Target, an archaeal DUF47 family protein: MSGQEGETQARRRTLVVLQDEMRRVLDATRVLLDEYTALTKGDKQQVGSSLEKVKQAEEDVVMLRSALIRELSQVGTLLVNREDVLRAAFSVEDIFGHINGVAFKMSQMSRASAKNKKYKEAIMELLGLLVDGISKLNESVRALSINPDQAFQMAAQVQQIESSIDNNYRVAIAMTMKTASSVKELIIVKEVLESIENCADAMLDASDASTILALGS

Starting design, a 94-residue minibinder: SRLAFARAVIRAVAELARQYKSGEVTREELVRLMIDYRADTAGTDAEAPMIDVLFLTFLHYLLSKERYREVRDLWNVERDRYDRDGGGGRDRDR

Computed backbone of the complex, before any changes:
């Protein structure tokens, strides 16, 4: 009786924290677009500001994880799927590490490389897909507390967008091999492209963890 | 129930993955069996997406990354073809 009520409230509170983490991931992902635009303009101050925003967002998530652990410790054994909740939260947090990786690697690009038409088109397309995918993941996580069917529908879209990113990444790598005029340029652009693909992989891992959590609803 | 439906789907994809890993079925045969299962099992607009996400979620866990991507790529093509053609179980006016 009270155990059931306590479990329901604990689940609701932990889902709110998870949903807040996902919103922050989405916001940080959008900062990557701002950073790339700043790179094309040679705006070093805005690039630095974007790097700091992404770093701060990851540090803020550590505090949200502490709140989540506190909620889980207060209910003790009342929340039967707390391992699935923690796995989902860790997977979402892992995306921040990859977003920071993308931000750092983009900052290594010269303005000339960032303005190169082929690189810009490829990177902006991949970043746009990443934002779209993270947005669908956010919708999936929000639906966990309301409509599991919508959560599954959004997760299916995350899977499709990740597949599109994988395919676009391979095309972009092939293009970079033909376009790069030096080994240094090739390495830097390749690392940027690879970091975006790695972030998309982390997004997919978080979607899997969220889907497993939805099955326990 | 939703849980019973999900367990049946998970059991099906786990068995298909086992047959694929053992070499009993090729990638092409695996994807055909997945399409057939989806066609036979999804009765509502909500059930097909649930099967789709569970198939790929559990293939991602059960297969190496490279094998998962090879199956996923073919699955996406064949599923889209099936849905465009009106589906075998729904194809009476196409």

The site is a helical surface of the target. One end offers the nonpolar side chains of Pro148, Phe152, Ala155, Ala156 and Leu215. Past Gln159 and Leu204, it becomes strongly acidic, with Glu162, Asp166, Glu197, Asp201, Asp205 and Asp208. The starting binder lays helix 3 along this surface, with helix 4 facing the acidic end and Arg2 of helix 1 against the target's Pro148.

All structures and effects here are computed, not measured, and come from comparing how predicted interfaces score. Each variant is built on and compared with the reference, meaning the best design up to that point. Changed residues always belong to the binder.

Glu29→Gln, in helix 2, comes out level with the starting design in the prediction. Neither side chain makes a lasting contact with the target, so removing this charge appears to matter little. The change is not kept.

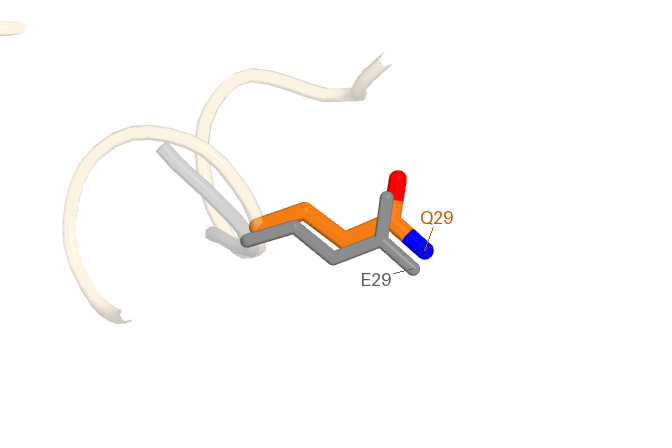
Glu29→Gln, with no target residue near enough to draw; close-ups show the old side chain in gray, the new one in orange and target residues in blue. Throughout, dashed lines are the polar contacts of just the one model drawn; the discussion ignores those that don't recur across predictions.

The variant combining Arg2→Leu, Asp52→Tyr and Arg69→Ile scores far below the reference and is discarded. In the reference, Arg2 rests against the target's Pro148, Asp52 of helix 3 grazes Gln159, and Arg69 of helix 4 forms salt bridges with Asp166, Glu197 and Asp201. The variant cannot be placed reliably on the target. Losing a positive charge beside the acidic patch is a plausible cause, but the changes cannot be separated.

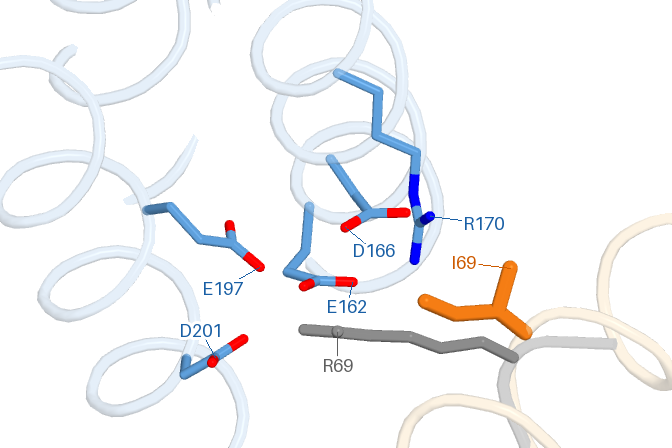
Arg69→Ile with target residues Glu162, Asp166, Arg170, Glu197 and Asp201.

With Tyr68→Phe, in helix 4, predicted binding is essentially unchanged. Tyrosine lies against the target's Leu204, whereas phenylalanine only brushes it, suggesting that neither the hydroxyl nor close contact here contributes much. Tyr68 stays.

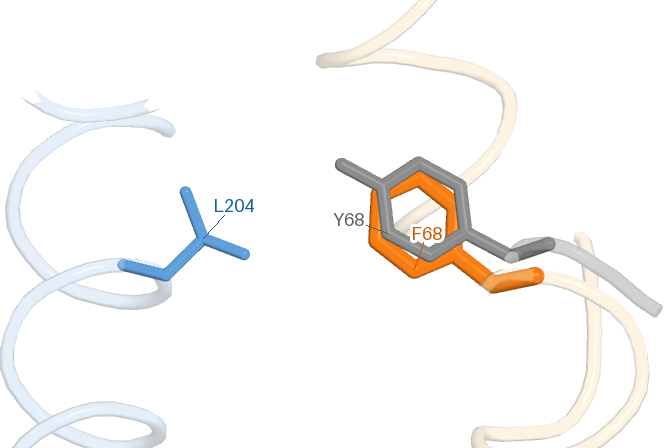
Tyr68→Phe with the target's Leu204.

Ile35→Leu scores on a par with the reference. This helix 2 position has no persistent contact with the target as either isomer, and the change is dropped.

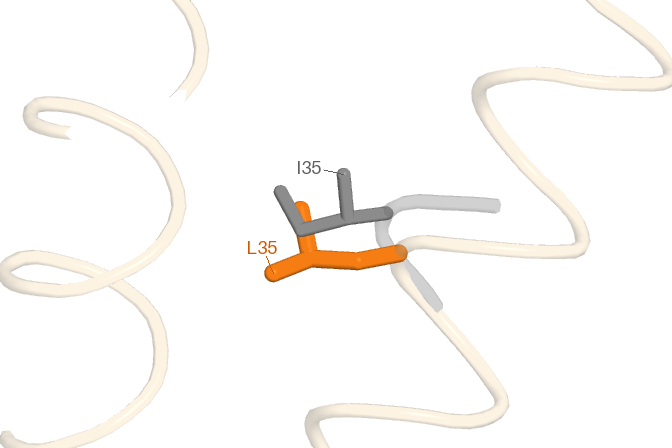
Ile35→Leu, with no target residue close enough to show.

Together, Arg32→Gln, Thr41→Asn and His60→Arg come out far ahead in the prediction. Positions 32 and 41, in helix 2, stay clear of the target. In helix 3, His60 lies against the target's Leu204 and hydrogen-bonds to Asp208. Arginine retains the Leu204 contact and forms salt bridges with Asp205 and Asp208, as suits a long, positively charged side chain. Elsewhere, binder Arg2 and Ala6 gain contact with Leu215, and binder Pro49 with Phe152, while binder Leu54 leaves Leu215 and Arg69 loses its bridges to Glu197 and Asp201. Arg60 offers the most direct explanation, although it is not tested alone. All three changes enter the new reference.

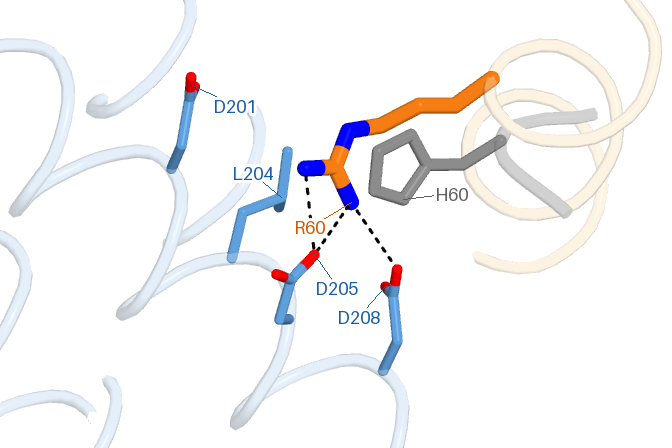
His60→Arg with target residues Asp201, Leu204, Asp205 and Asp208.

Val53→Ile is far inferior by the score. This helix 3 valine nestles among the target's Phe152, Ala155, Ala156, Gln159 and Thr211, with a backbone hydrogen bond to Gln159. With isoleucine, the prediction yields no dependable arrangement of the complex. The space probably fits valine too closely to admit an extra carbon, and Val53 is retained.

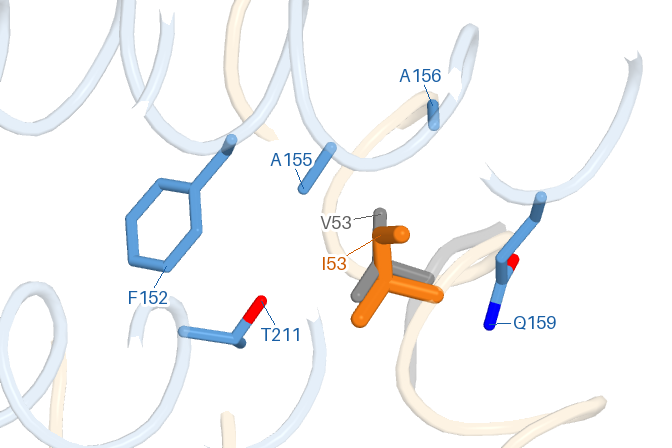
Val53→Ile with target residues Phe152, Ala155, Ala156, Gln159 and Thr211.

Predicted binding is much weaker with Arg2→His. In the current reference, Arg2 lies along the target's Pro148 and Leu215, forms a salt bridge with Asp149 and hydrogen-bonds to the backbone of Ser217. Histidine makes only a hydrogen bond to Asp149, and the contacts of binder Ala6 with Leu215 and binder Pro49 with Phe152 also disappear. Shorter and mostly uncharged, histidine seems unable to hold this end of the interface together. Arg2 stays.

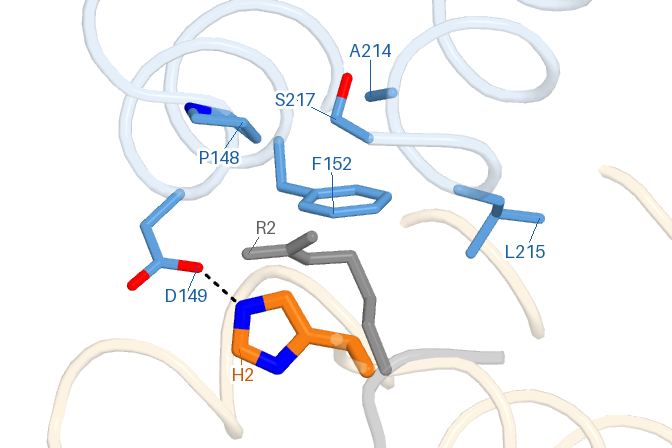
Arg2→His with target residues Pro148, Asp149, Phe152, Ala214, Leu215 and Ser217.

Combining Arg2→Tyr, Val53→Ile and Leu56→Phe leaves the design far behind in the prediction. The variant removes the charge paired with the target's Asp149, enlarges the enclosed valine and puts a ring where Leu56, in helix 3, meets Gln159. Its position on the target is uncertain, and it is set aside. Since Val53→Ile has this effect alone, the result says little about the other changes.

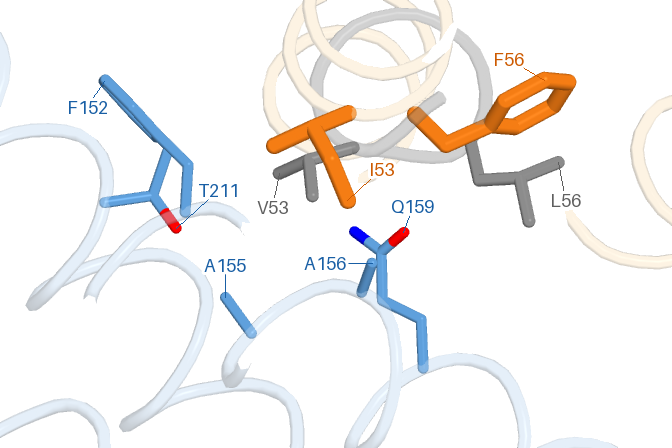
Val53→Ile and Leu56→Phe with target residues Phe152, Ala155, Ala156, Gln159 and Thr211.

Leu56→Asp scores far below the reference. Aspartate still touches the target's Gln159, but binder Thr57 no longer rests against Asp208, and binder Arg60 loses its salt bridge to Asp205. A negative charge one helical turn from Arg60 may compete for that arginine or be repelled by the acidic target. Leucine is kept.

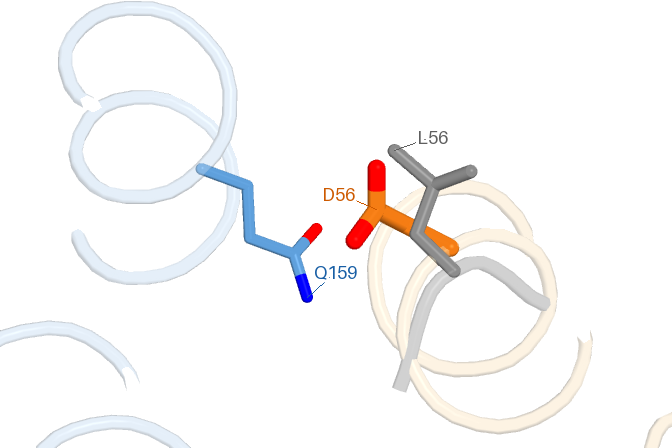
Leu56→Asp with the target's Gln159.

The combination of Arg2→Tyr, Arg60→Ala and Arg72→Ile is far inferior by the score and is not carried forward. In the reference, Arg72 of helix 4 forms salt bridges with the target's Glu162 and Asp166 and hydrogen bonds with Ser163 and Asn167. Replacing it along with Arg2 and Arg60 strips charge pairs from across the interface, and no trustworthy placement emerges. This fits a need for positive charge, without showing which arginine matters most.

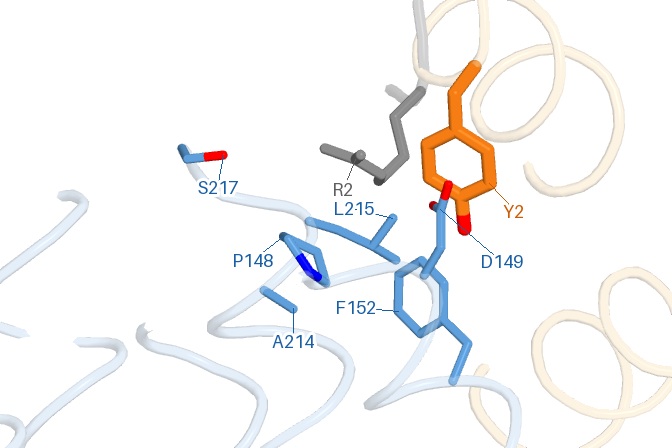
Arg2→Tyr with target residues Pro148, Asp149, Phe152, Ala214, Leu215 and Ser217.

Met50→Ile, in helix 3, makes no appreciable difference to the score. Both side chains lie against the target's Phe152, which appears to accept either nonpolar shape. Methionine remains.

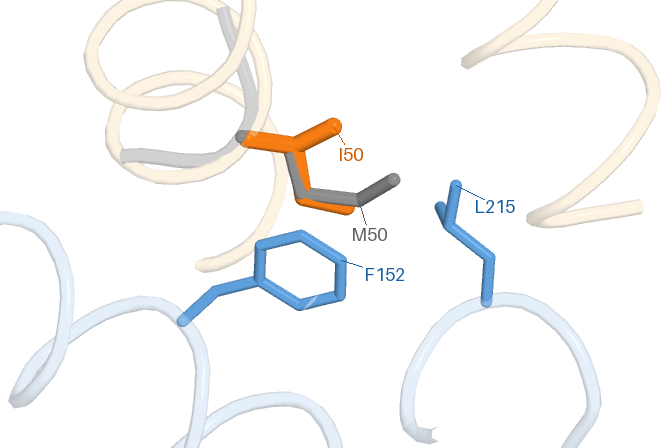
Met50→Ile with target residues Phe152 and Leu215.

Pro49→Ile comes out ahead in the prediction. Like proline, isoleucine at this helix 3 position meets the target's Phe152 and Gln153. It may cover them better, and it supplies the backbone amide hydrogen that proline lacks. Other shifts are mixed: binder Asn76 gains a hydrogen bond to Gln160, but Arg72 approaches the target's like-charged Arg170, Arg2 loses Leu215 and Ser217, and Val53 loses Thr211. The contacts alone therefore do not explain the gain. This variant becomes the reference.

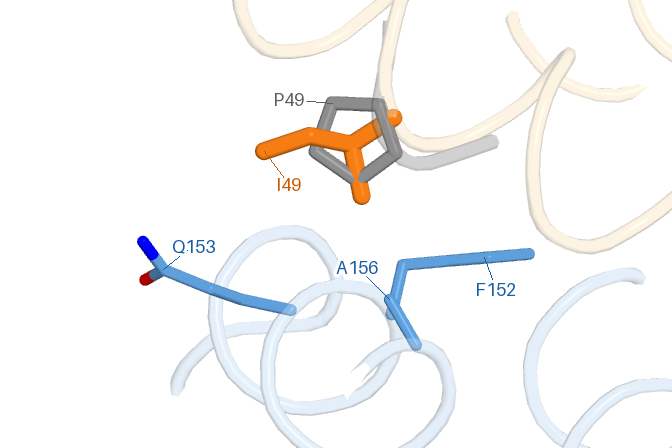
Pro49→Ile with target residues Phe152, Gln153 and Ala156.

Ala46→Pro scores about the same as the reference. Either residue touches the target's Asp149 from the beginning of helix 3, where proline is generally easier to accommodate than in mid-helix. The change is not adopted.

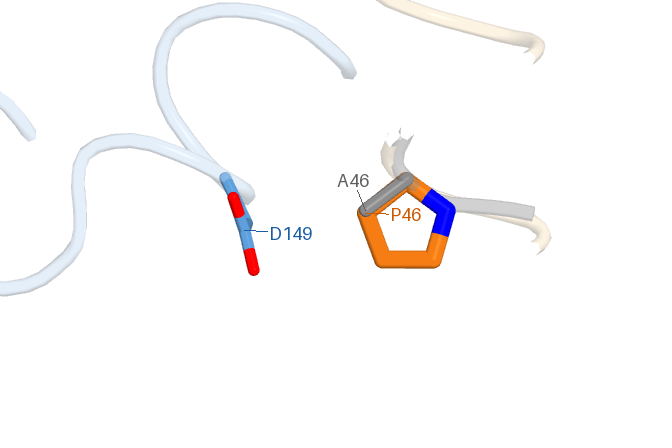
Ala46→Pro with the target's Asp149.

For Arg27→Ala, predicted binding stays much as it is. Neither residue at this helix 2 position engages the target, suggesting that positive charge counts mainly where it has an acidic partner. The reference stands.

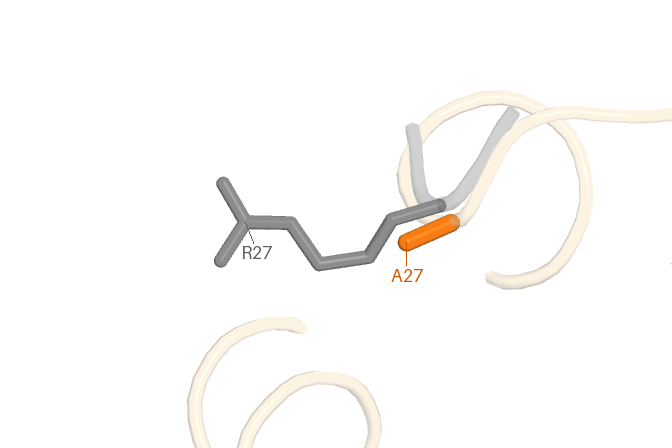
Arg27→Ala, with no target residue within drawing range.

Asp52→Ser comes out even in the prediction. Serine, like aspartate, only skims the target's Gln159, and a hydrogen bond gained between binder Asn76 and target Ser163 brings no evident benefit. Asp52 is left in place.

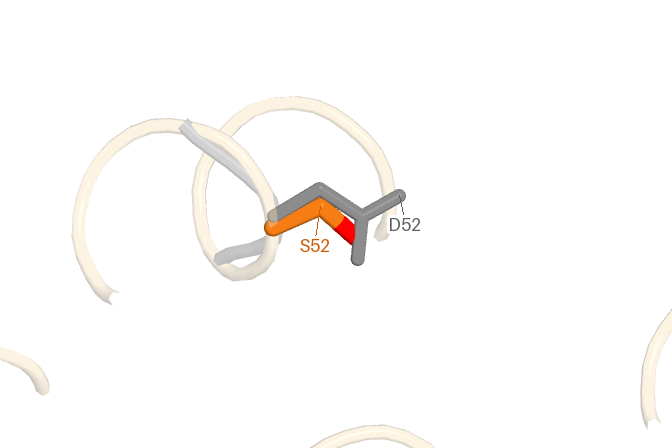
Asp52→Ser, with no target residue near enough to appear.

Arg79→Tyr, in helix 4, is inferior by the score and is discarded. Arginine has a glancing contact with the target's Gln160, and tyrosine has no stable contact, although binder Asn76 again gains a hydrogen bond to Ser163. These small differences do not readily explain the decline; weaker long-range attraction to the acidic surface is one possibility.

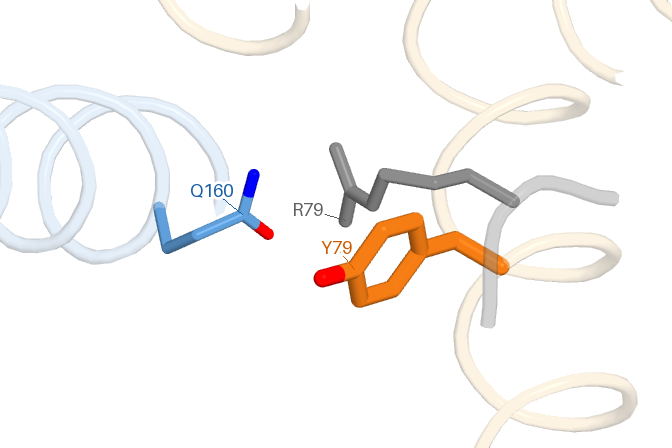
Arg79→Tyr with the target's Gln160.

With Thr57→Ile, predicted binding is stronger. This helix 3 threonine hydrogen-bonds to the target's Gln159 and Asp208. Isoleucine gives up those bonds, stays against Asp208 and reaches Thr211, while binder Leu54 gains contact with Phe152. Added nonpolar contact apparently outweighs the lost hydrogen bonds, perhaps because polar groups must shed water to form them. The change is kept.

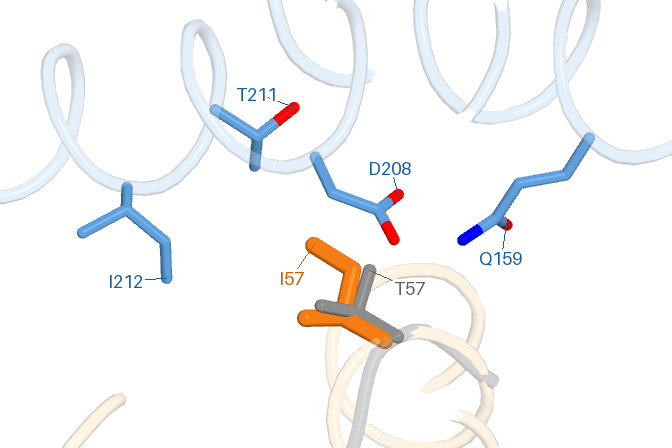
Thr57→Ile with target residues Gln159, Asp208, Thr211 and Ile212.

The best design overall carries Arg32→Gln, Thr41→Asn, Pro49→Ile, Thr57→Ile and His60→Arg. It scores far above the starting design, and its interface is predicted with confidence.

Final design: SRLAFARAVIRAVAELARQYKSGEVTREELVQLMIDYRADNAGTDAEAIMIDVLFLIFLRYLLSKERYREVRDLWNVERDRYDRDGGGGRDRDR

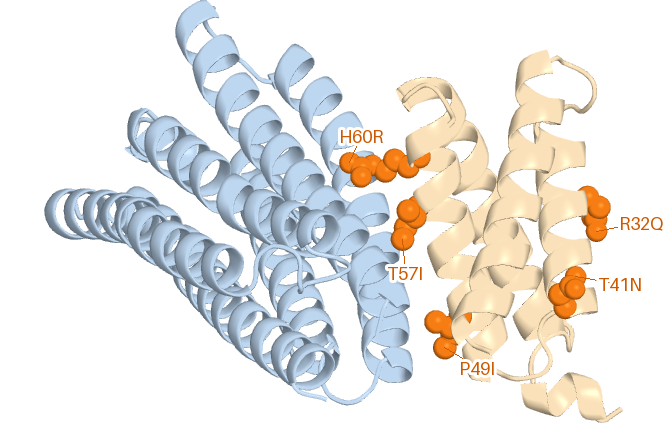
The whole final complex, with the target in pale blue, the binder in pale orange and side chains that differ from the start as orange spheres.

For this target, the predictions favor a closely fitted nonpolar face on helix 3. Binder Ile49, Met50 and Leu54 gather around the target's Phe152, Leu56 meets Gln159, and Ile57 lies against Asp208 and Thr211. Position 50 accepts methionine or isoleucine, whereas position 53, facing Ala155 and Ala156, favors valine over the larger isoleucine.

Around this face, the predictions favor long, basic side chains that reach the target's acids: Arg2 for Asp149, Arg60 for Asp205 and Asp208, and Arg69 and Arg72 for the patch around Asp166. Of these, only Arg2 is tested alone. Binder Lys65 also pairs with Asp201 and binder Asp73 with Arg170, though neither is varied. The changes to avoid are extra bulk at 53, aspartate at 56, histidine at 2, tyrosine at 79 and removing several interface arginines together. The single changes tried in helix 2 and at positions 46, 52 and 68 have little predicted effect.